# A nanobody against a Thermoplasmatales nucleotidyl transferase domain

The target was a polymerase nucleotidyl transferase domain-containing protein from an unclassified member of the Thermoplasmatales; the sequence used may represent one domain of it.

Target sequence: MDIFLENDLKRLRYLKNYEKVAESVKAICLKHDSKARVILFGSVLRGNWTGDSDIDLLVILQAPAAKDRITVDVWRKIEAPVEIHFSSEEMFKNWYMKFLDVYSEI

Starting nanobody (VHH) sequence: QVQLQESGGGLVQPGGSLRLSCAASGSVSGIFAMGWYRQVPGKERELVATIDSQGLQLFADSARGRFTISRGNAKNTVYLQMNNLKPEDTAVYYCWSAGESDPNEGTWGQGTQVTVSS

In silico complex, binder last:
């Protein structure tokens, strides 16, 4: 099998299983901030994703110091095409909730 | 206080492109996000695009895929590249910024007219 086709198929499987991927990211986040929340948004939730899409996650932290550790752990442990953004509870409530068109908490 | 100055508006033909710029001055160290709204006479201002300090970009459906937004952090400047412009994009475009201490109350620029007409 062509290695490029095999990689494309793996990527598509992750995108089709985006909820499971998001749960894996949440597990990593909770190791570093036990009150972390993970919000899924973007094209996978809208249903208009393509093979080039990412799984977009907004991670709401109580402990901002956890950001770098979570980033490193996600990079090392998560093979799926994720894009991670961080927020405080206050910034999510007052900013992101107003501008995200669709979102779902994991 | 933050002051915002827009530039780059004008008249273009359908299918054309424009690049808007907005420079922030004053108390800029606390800016969390910058972006663009637009207003057609008789309608409310609507979001076009925003970019925050970590680079997260959000677009209205009407802009997604045609417009790009970028931020020159060193200059506290935001840019809106508008491609494949349509008559429906005709509006006054307002730069907008928000600080971390009060993200619900932003600062507005004076606006720049964009007109898409043959």
């Amino acid at each position: 099998m062509d290695i490029f086709l095999e990689n494309d198929l793996k990527r598509l499987r992750y995108l089709k299983n985006y909820e499971k991927v998001a749960e894996s990211v949440k597990a990593i986040c909770l190791k570093h901030d036990s009150k972390a929340r993970v919000i899924l948004f973007g094209s996978v939730l809208r249903g208009n994703w393509t093979g080039d899409s990412d799984i977009d996650l907004l991670v709401i932290l109580q402990a901002p110091a956890a950001k770098d550790r979570i980033t490193v752990d996600v990079w090392r442990k998560i093979e799926a095409p994720v894009e991670i953004h961080f927020s405080s509870e206050e910034m999510f409530k007052n900013w992101y909730m107003k501008f995200l068109d669709v979102y779902s908490e994991i | 206080q933050v002051q915002l100055q827009e530039s780059g508006g004008g008249l273009v033909q359908p299918g054309g492109s424009l690049r808007l710029s907005c420079a922030a001055s004053g108390s800029v160290s606390g800016i969390f996000a910058m972006g663009w709204y637009r207003q057609v006479p008789g309608k409310e201002r609507e979001l076009v695009a925003t970019i925050d300090s970590q680079g997260l970009q959000l677009f209205a459906d009407s802009a997604r895929g045609r417009f790009t937004i970028s931020r020159g952090n060193a200059k506290n400047t935001v840019y809106l590249q508008m491609n494949n412009l349509k008559p429906e994009d005709t509006a006054v475009y307002y730069c907008w910024s928000a600080g971390e201490s009060d993200p619900n109350e932003g600062t507005w620029g004076q606006g720049t007219q964009v007109t898409v007409s043959s």

Residues are numbered sequentially along each chain, without an antibody numbering scheme. The site on the target was largely helical and rich in aromatic side chains. Helices supplied R46, E90, M91, N94, W95, Y96, K98 and F99, a strand supplied H85 and F86, and loops added F41, L100 and D101. All structures and effects described here came from computation, and none was measured experimentally.

## CDR2 beside the target's strand

Our model estimated that the first change, L56->F in the binder's CDR2, diminished binding. Leucine had rested against the target's F41, H85 and Y96. The variant could not be placed reliably on the target, so its contacts were unknown, but a rigid ring may have been too bulky among three target rings.

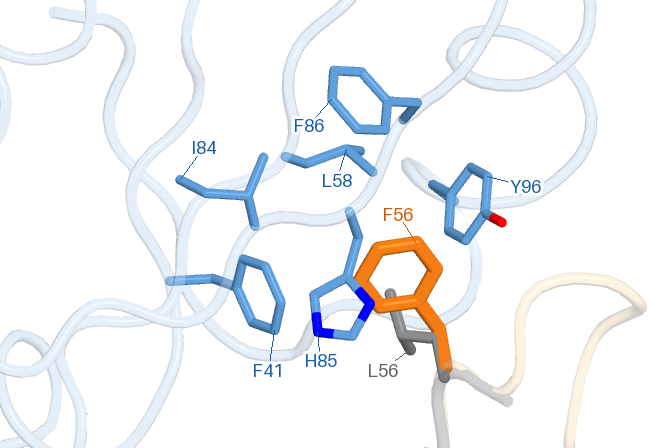
L56->F overlaid on the earlier design's pose near target F41, H85 and Y96, with the old side chain gray, the new one orange and target residues blue. Throughout, dashed lines are the polar contacts of just the one model drawn; the text follows the consensus of the predictions, so the two can differ.

The next change was L56->S, and the predicted hold on the target was looser. Again no dependable pose emerged. Small, polar serine probably could not replace the nonpolar surface that leucine had offered those rings. The starting sequence remained the best design so far.

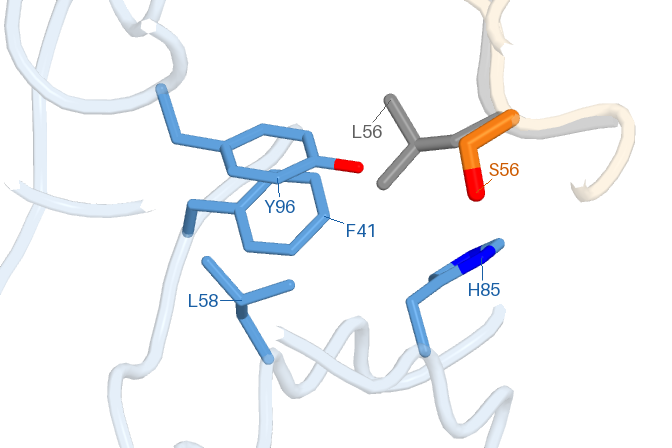
L56->S overlaid on the earlier design's pose near target F41, H85 and Y96.

In the model, Q54->F, also in CDR2, seemed unfavorable to binding. Glutamine had lain against the target's H85 and hydrogen-bonded to both Y96 and the backbone of F86. Phenylalanine's side chain can make neither bond, which may explain why the variant had no well-defined placement.

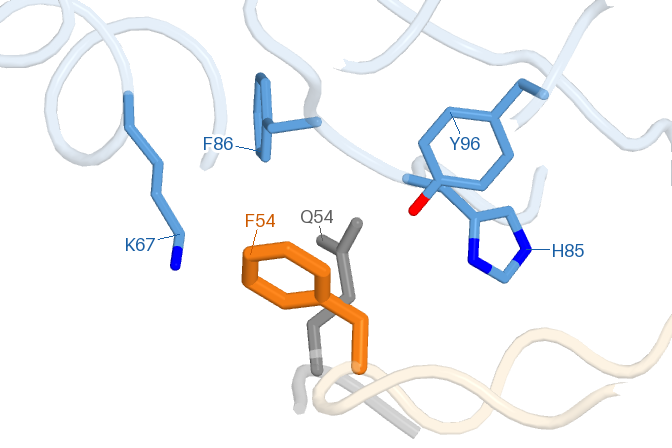
Q54->F with target H85, F86 and Y96.

## CDR1 and CDR3 along the helix

Benchmarked against the best design so far, the CDR1 variant A33->S ranked about equally for predicted binding. Alanine had packed against the target's W95, whereas serine only grazed it. Meanwhile the binder's P103 reached W95, and its N104 lost a hydrogen bond to target K98. These shifts may have offset one another, and alanine was retained.

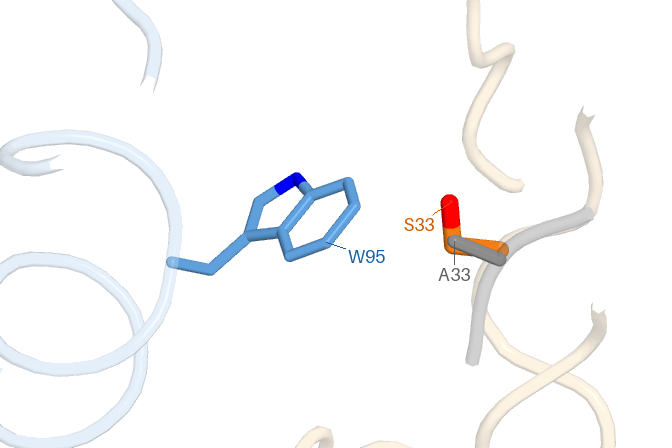
A33->S with target W95.

Our model estimated that N104->S, in CDR3, left binding essentially unchanged. Asparagine had leaned on the target's N94 and hydrogen-bonded to N94 and K98. The shorter serine just brushed K98, while binder P103 again met W95. The two bonds apparently contributed little, as is common where water competes for polar groups. The change was not kept.

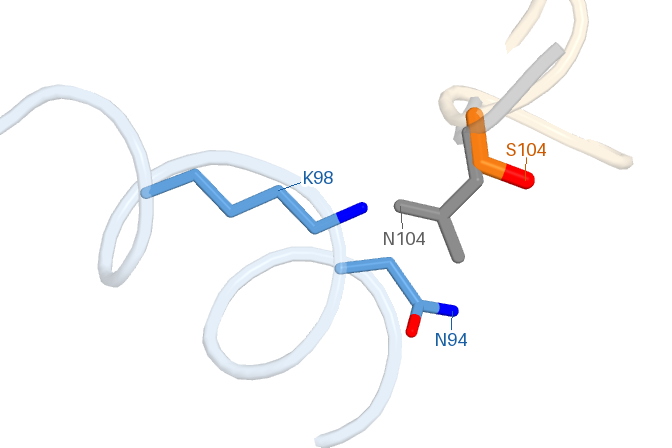
N104->S with target N94 and K98.

The following step made the change W96->F in the binder's CDR3, and the predicted hold was tighter. Both side chains packed against the target's W95, and binder P103 gained contact with it too. That gain had also appeared in two neutral steps, so it was an unlikely explanation by itself. The smaller ring may simply have fitted better. This variant became the best design so far.

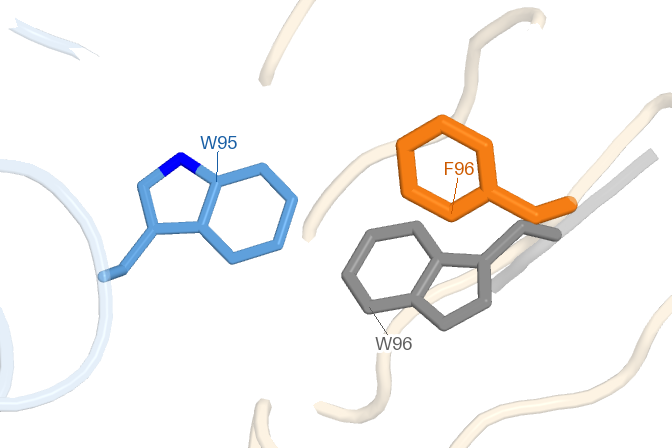
W96->F with target W95.

## CDR2 at the backbone of target F86

Placed in this new background, Q54->K seemed strongly unfavorable to predicted binding. Glutamine here packed against the target's H85 and F86 and retained both hydrogen bonds; the lysine variant gave no trustworthy pose. An amide can both donate and accept hydrogen bonds, whereas lysine only donates and brings a charge that is costly to bury.

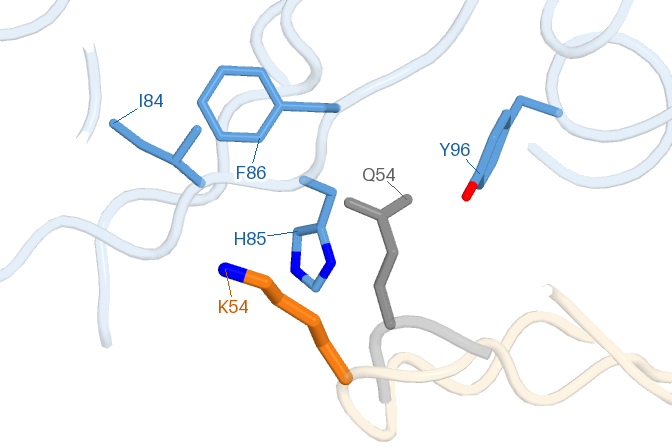
Q54->K with target H85, F86 and Y96.

Compared with the best design so far, the Q54->H variant ranked lower for modelled binding, and its placement was also uncertain. Histidine can donate and accept, but its ring presents those groups with a different reach and geometry. Together, the three replacements suggested that the target's F86 backbone and Y96 were matched specifically by glutamine, which stayed.

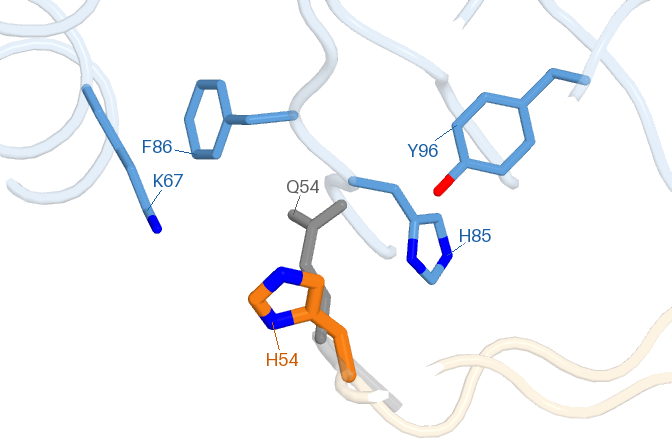
Q54->H with target H85, F86 and Y96.

## The surface facing target W95 and F99

Our model estimated that A33->G boosted binding. Removing the methyl group left only a faint contact with the target's W95, and binder P103 lost its contact with that residue, but binder F96 now reached target F99. Glycine plausibly made room for the surfaces to settle differently, something that serine, no smaller than alanine, could not offer. The change was carried forward alongside W96->F.

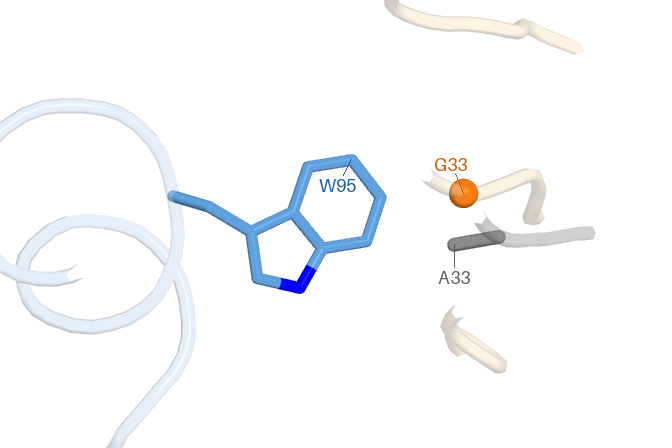
A33->G with target W95.

Next came G106->F in CDR3, and the predicted hold was much tighter. Glycine had made no consistent contact with the target, whereas the new ring packed against the target's F99. Covering that aromatic side chain with another probably buried additional nonpolar surface. The best design so far now carried G33, F96 and F106.

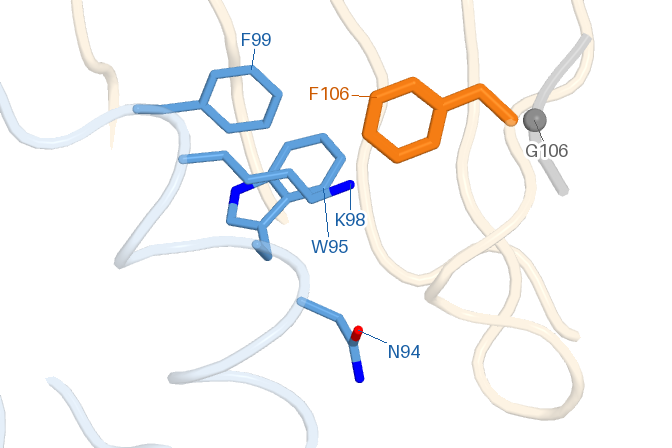
G106->F with target N94, W95, K98 and F99.

The CDR3 change P103->A seemed inconsequential for computed binding. Proline had lain against the target's E90, M91 and N94. Alanine preserved the latter two contacts, and binder D52 gained packing against target Y96. Neither the proline ring nor its contact with E90 appeared essential, but the change offered no advantage and was set aside.

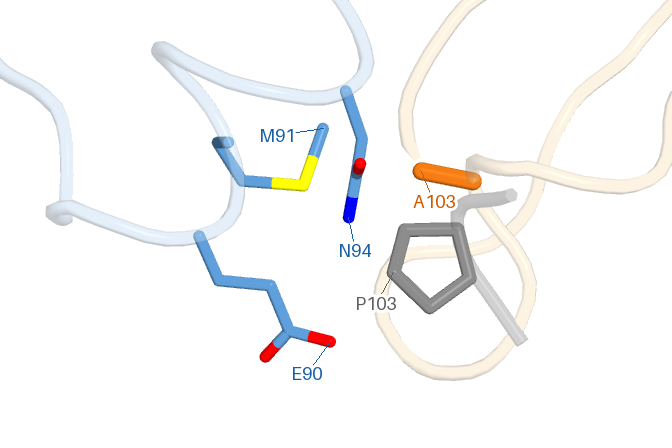
P103->A with target E90, M91 and N94.

Benchmarked against the best design so far, the reversion G33->A ranked far lower for predicted binding. Alanine restored packing against the target's W95, and binder N104 regained its hydrogen bond to K98. However, the binder's Y37 and F96 both lost target F99, and its P103 lost E90. One methyl group apparently held other parts of the interface apart, so glycine was kept.

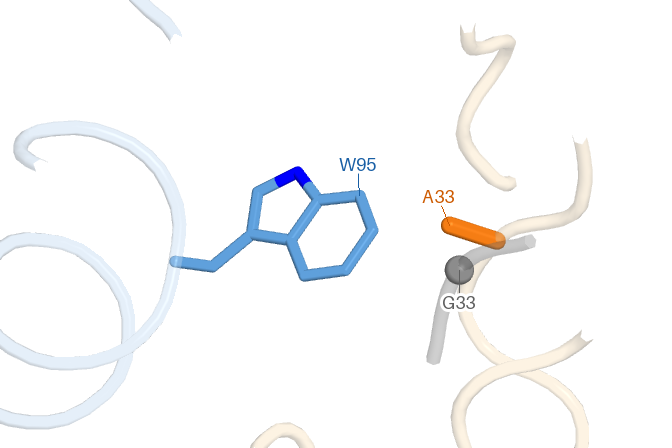
G33->A with target W95.

## CDR3 and CDR1 near target M91 and N94

Our model estimated that E100->F, in the binder's CDR3, made little difference to binding. Glutamate had no persistent target contact, and phenylalanine only skimmed the target's M91. Unlike the ring at binder position 106, this one seemingly found little surface to cover, and it was not adopted.

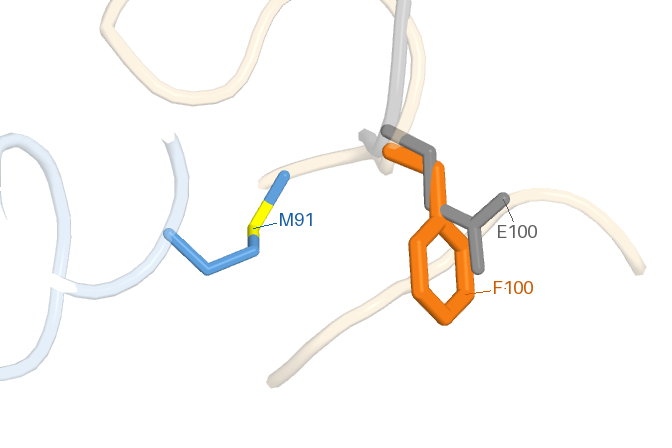
E100->F with target M91.

The change N104->S was then tried in the current background, and the predicted hold was neither tighter nor looser. Asparagine by now made only marginal contact with the target's N94, and serine was similarly peripheral to N94 and K98. There was evidently little to lose, and asparagine remained.

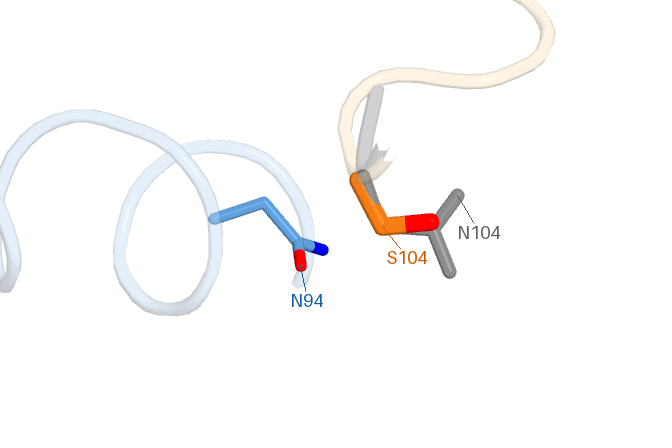
N104->S with target N94.

In CDR1, F32->L seemed to have little consequence for modelled binding. Phenylalanine had spanned the target's M91, W95 and Y96, while leucine reached only M91. The binder's D52 came to pack against all three, although its Q54 lost packing with H85 and its P103 with E90 and M91. The closer approach of D52 may have compensated for the smaller side chain. Phenylalanine was retained.

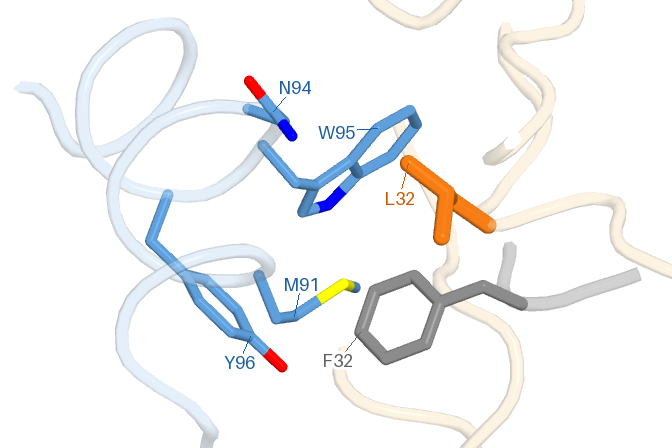
F32->L with target M91, N94, W95 and Y96.

## The aromatic cluster and neighboring CDR2 contacts

Against the best design so far, the binder reversion F96->W ranked far lower for predicted binding. Tryptophan touched the target's W95 and F99, just as phenylalanine had, but binder F106 lost its packing against F99. The larger ring probably crowded out this neighbor, showing how a residue can keep its own contacts at another's expense. F96 stayed.

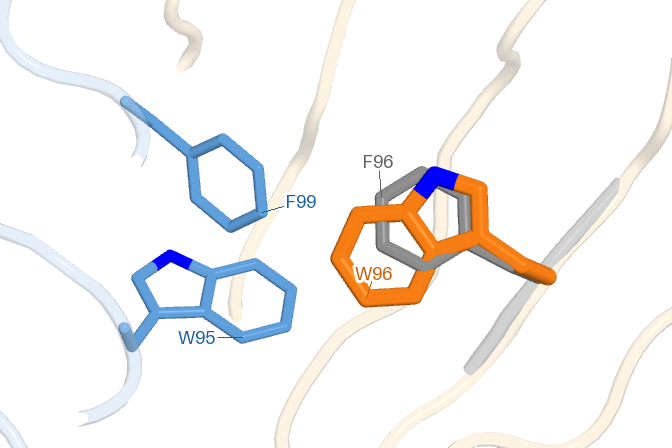
F96->W with target W95 and F99.

Our model estimated that L56->V did not appreciably change binding. Valine still packed against the target's F41 and H85 but no longer reached Y96, and binder N104 gained packing against N94. Taken with the earlier phenylalanine and serine variants, this suggested a preference for a medium-sized aliphatic side chain. Leucine was left in place.

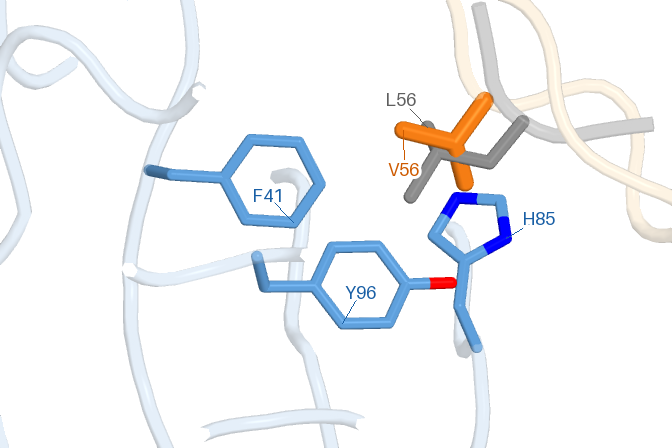
L56->V with target F41, H85 and Y96.

With the change L58->G in the binder's CDR2, the predicted hold was looser. Leucine had covered the target's F99 and L100, whereas glycine scarcely met F99. Binder D52 gained packing against Y96, apparently too little to make up for the lost hydrophobic contact. Leucine was kept.

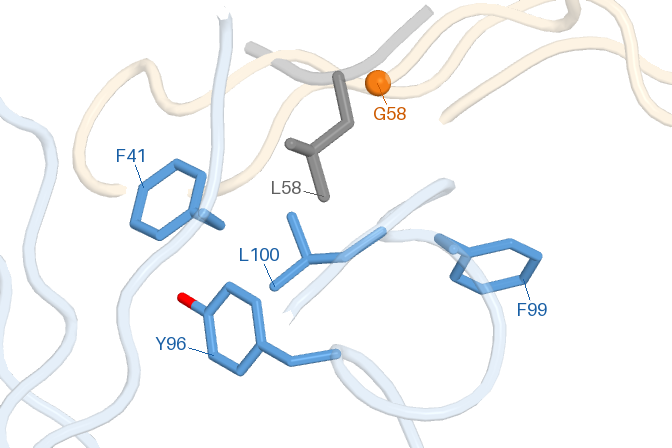
L58->G with target F41, Y96, F99 and L100.

The CDR2 change D52->V seemed strongly unfavorable to predicted binding and was discarded. Aspartate had hydrogen-bonded to the target's Y96, and the valine variant could not be positioned with confidence. Valine's branched, nonpolar side chain may have left the tyrosine without its partner or disturbed the loop carrying binder Q54.

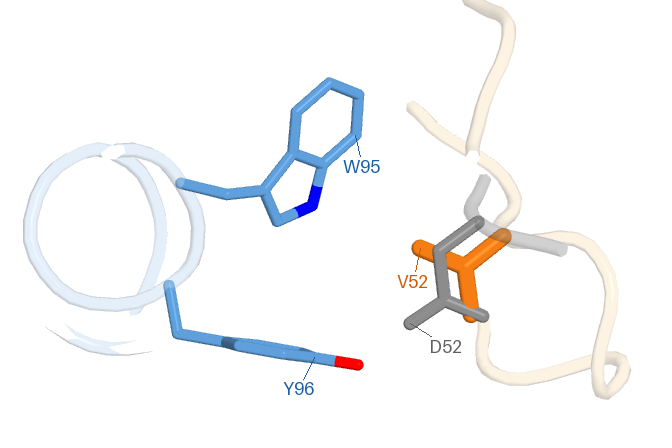
D52->V with target W95 and Y96.

## The resulting interface

The best design overall combined A33->G, W96->F and G106->F. It ranked far above the starting nanobody for predicted binding, and its interface was modelled with confidence.

Final sequence: QVQLQESGGGLVQPGGSLRLSCAASGSVSGIFGMGWYRQVPGKERELVATIDSQGLQLFADSARGRFTISRGNAKNTVYLQMNNLKPEDTAVYYCFSAGESDPNEFTWGQGTQVTVSS

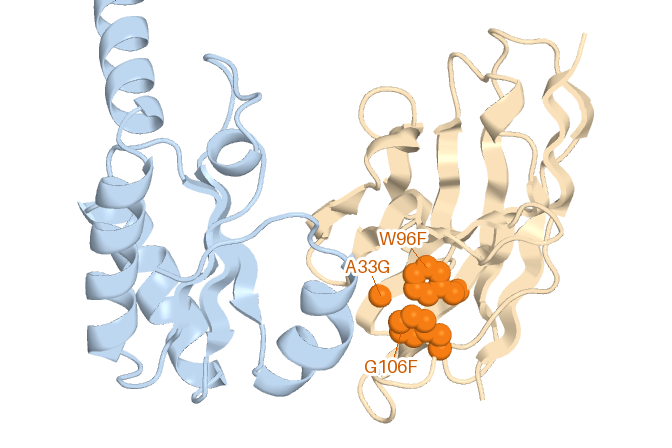
The whole final complex, with the target pale blue, the binder pale orange and the side chains that differ from the start shown as orange spheres.

The predictions favored a closely fitted nonpolar surface over the target's W95 and F99. The binder's Y37, L47, T50, L58, F96 and F106 surrounded F99, while its F32, T50, F96 and A98 met W95. Fit appeared to matter more than bulk: the preferred arrangement had glycine at binder position 33, phenylalanine at 96 and 106, and a hydrophobic side chain such as leucine at 58.

Beside this patch, the predictions favored a precise polar arrangement, with binder D52 and Q54 hydrogen-bonded to target Y96 and Q54 also bonded to the F86 backbone. Leucine or valine at binder position 56 suited the target's F41 and H85. Binder positions 32, 100, 103 and 104 tolerated the replacements tried, without benefit.

The changes to avoid, according to the model, were added bulk at binder positions 33 and 96, loss of the side chain at 58, phenylalanine or serine at 56, and replacements that disrupt the hydrogen bonds from 52 and 54.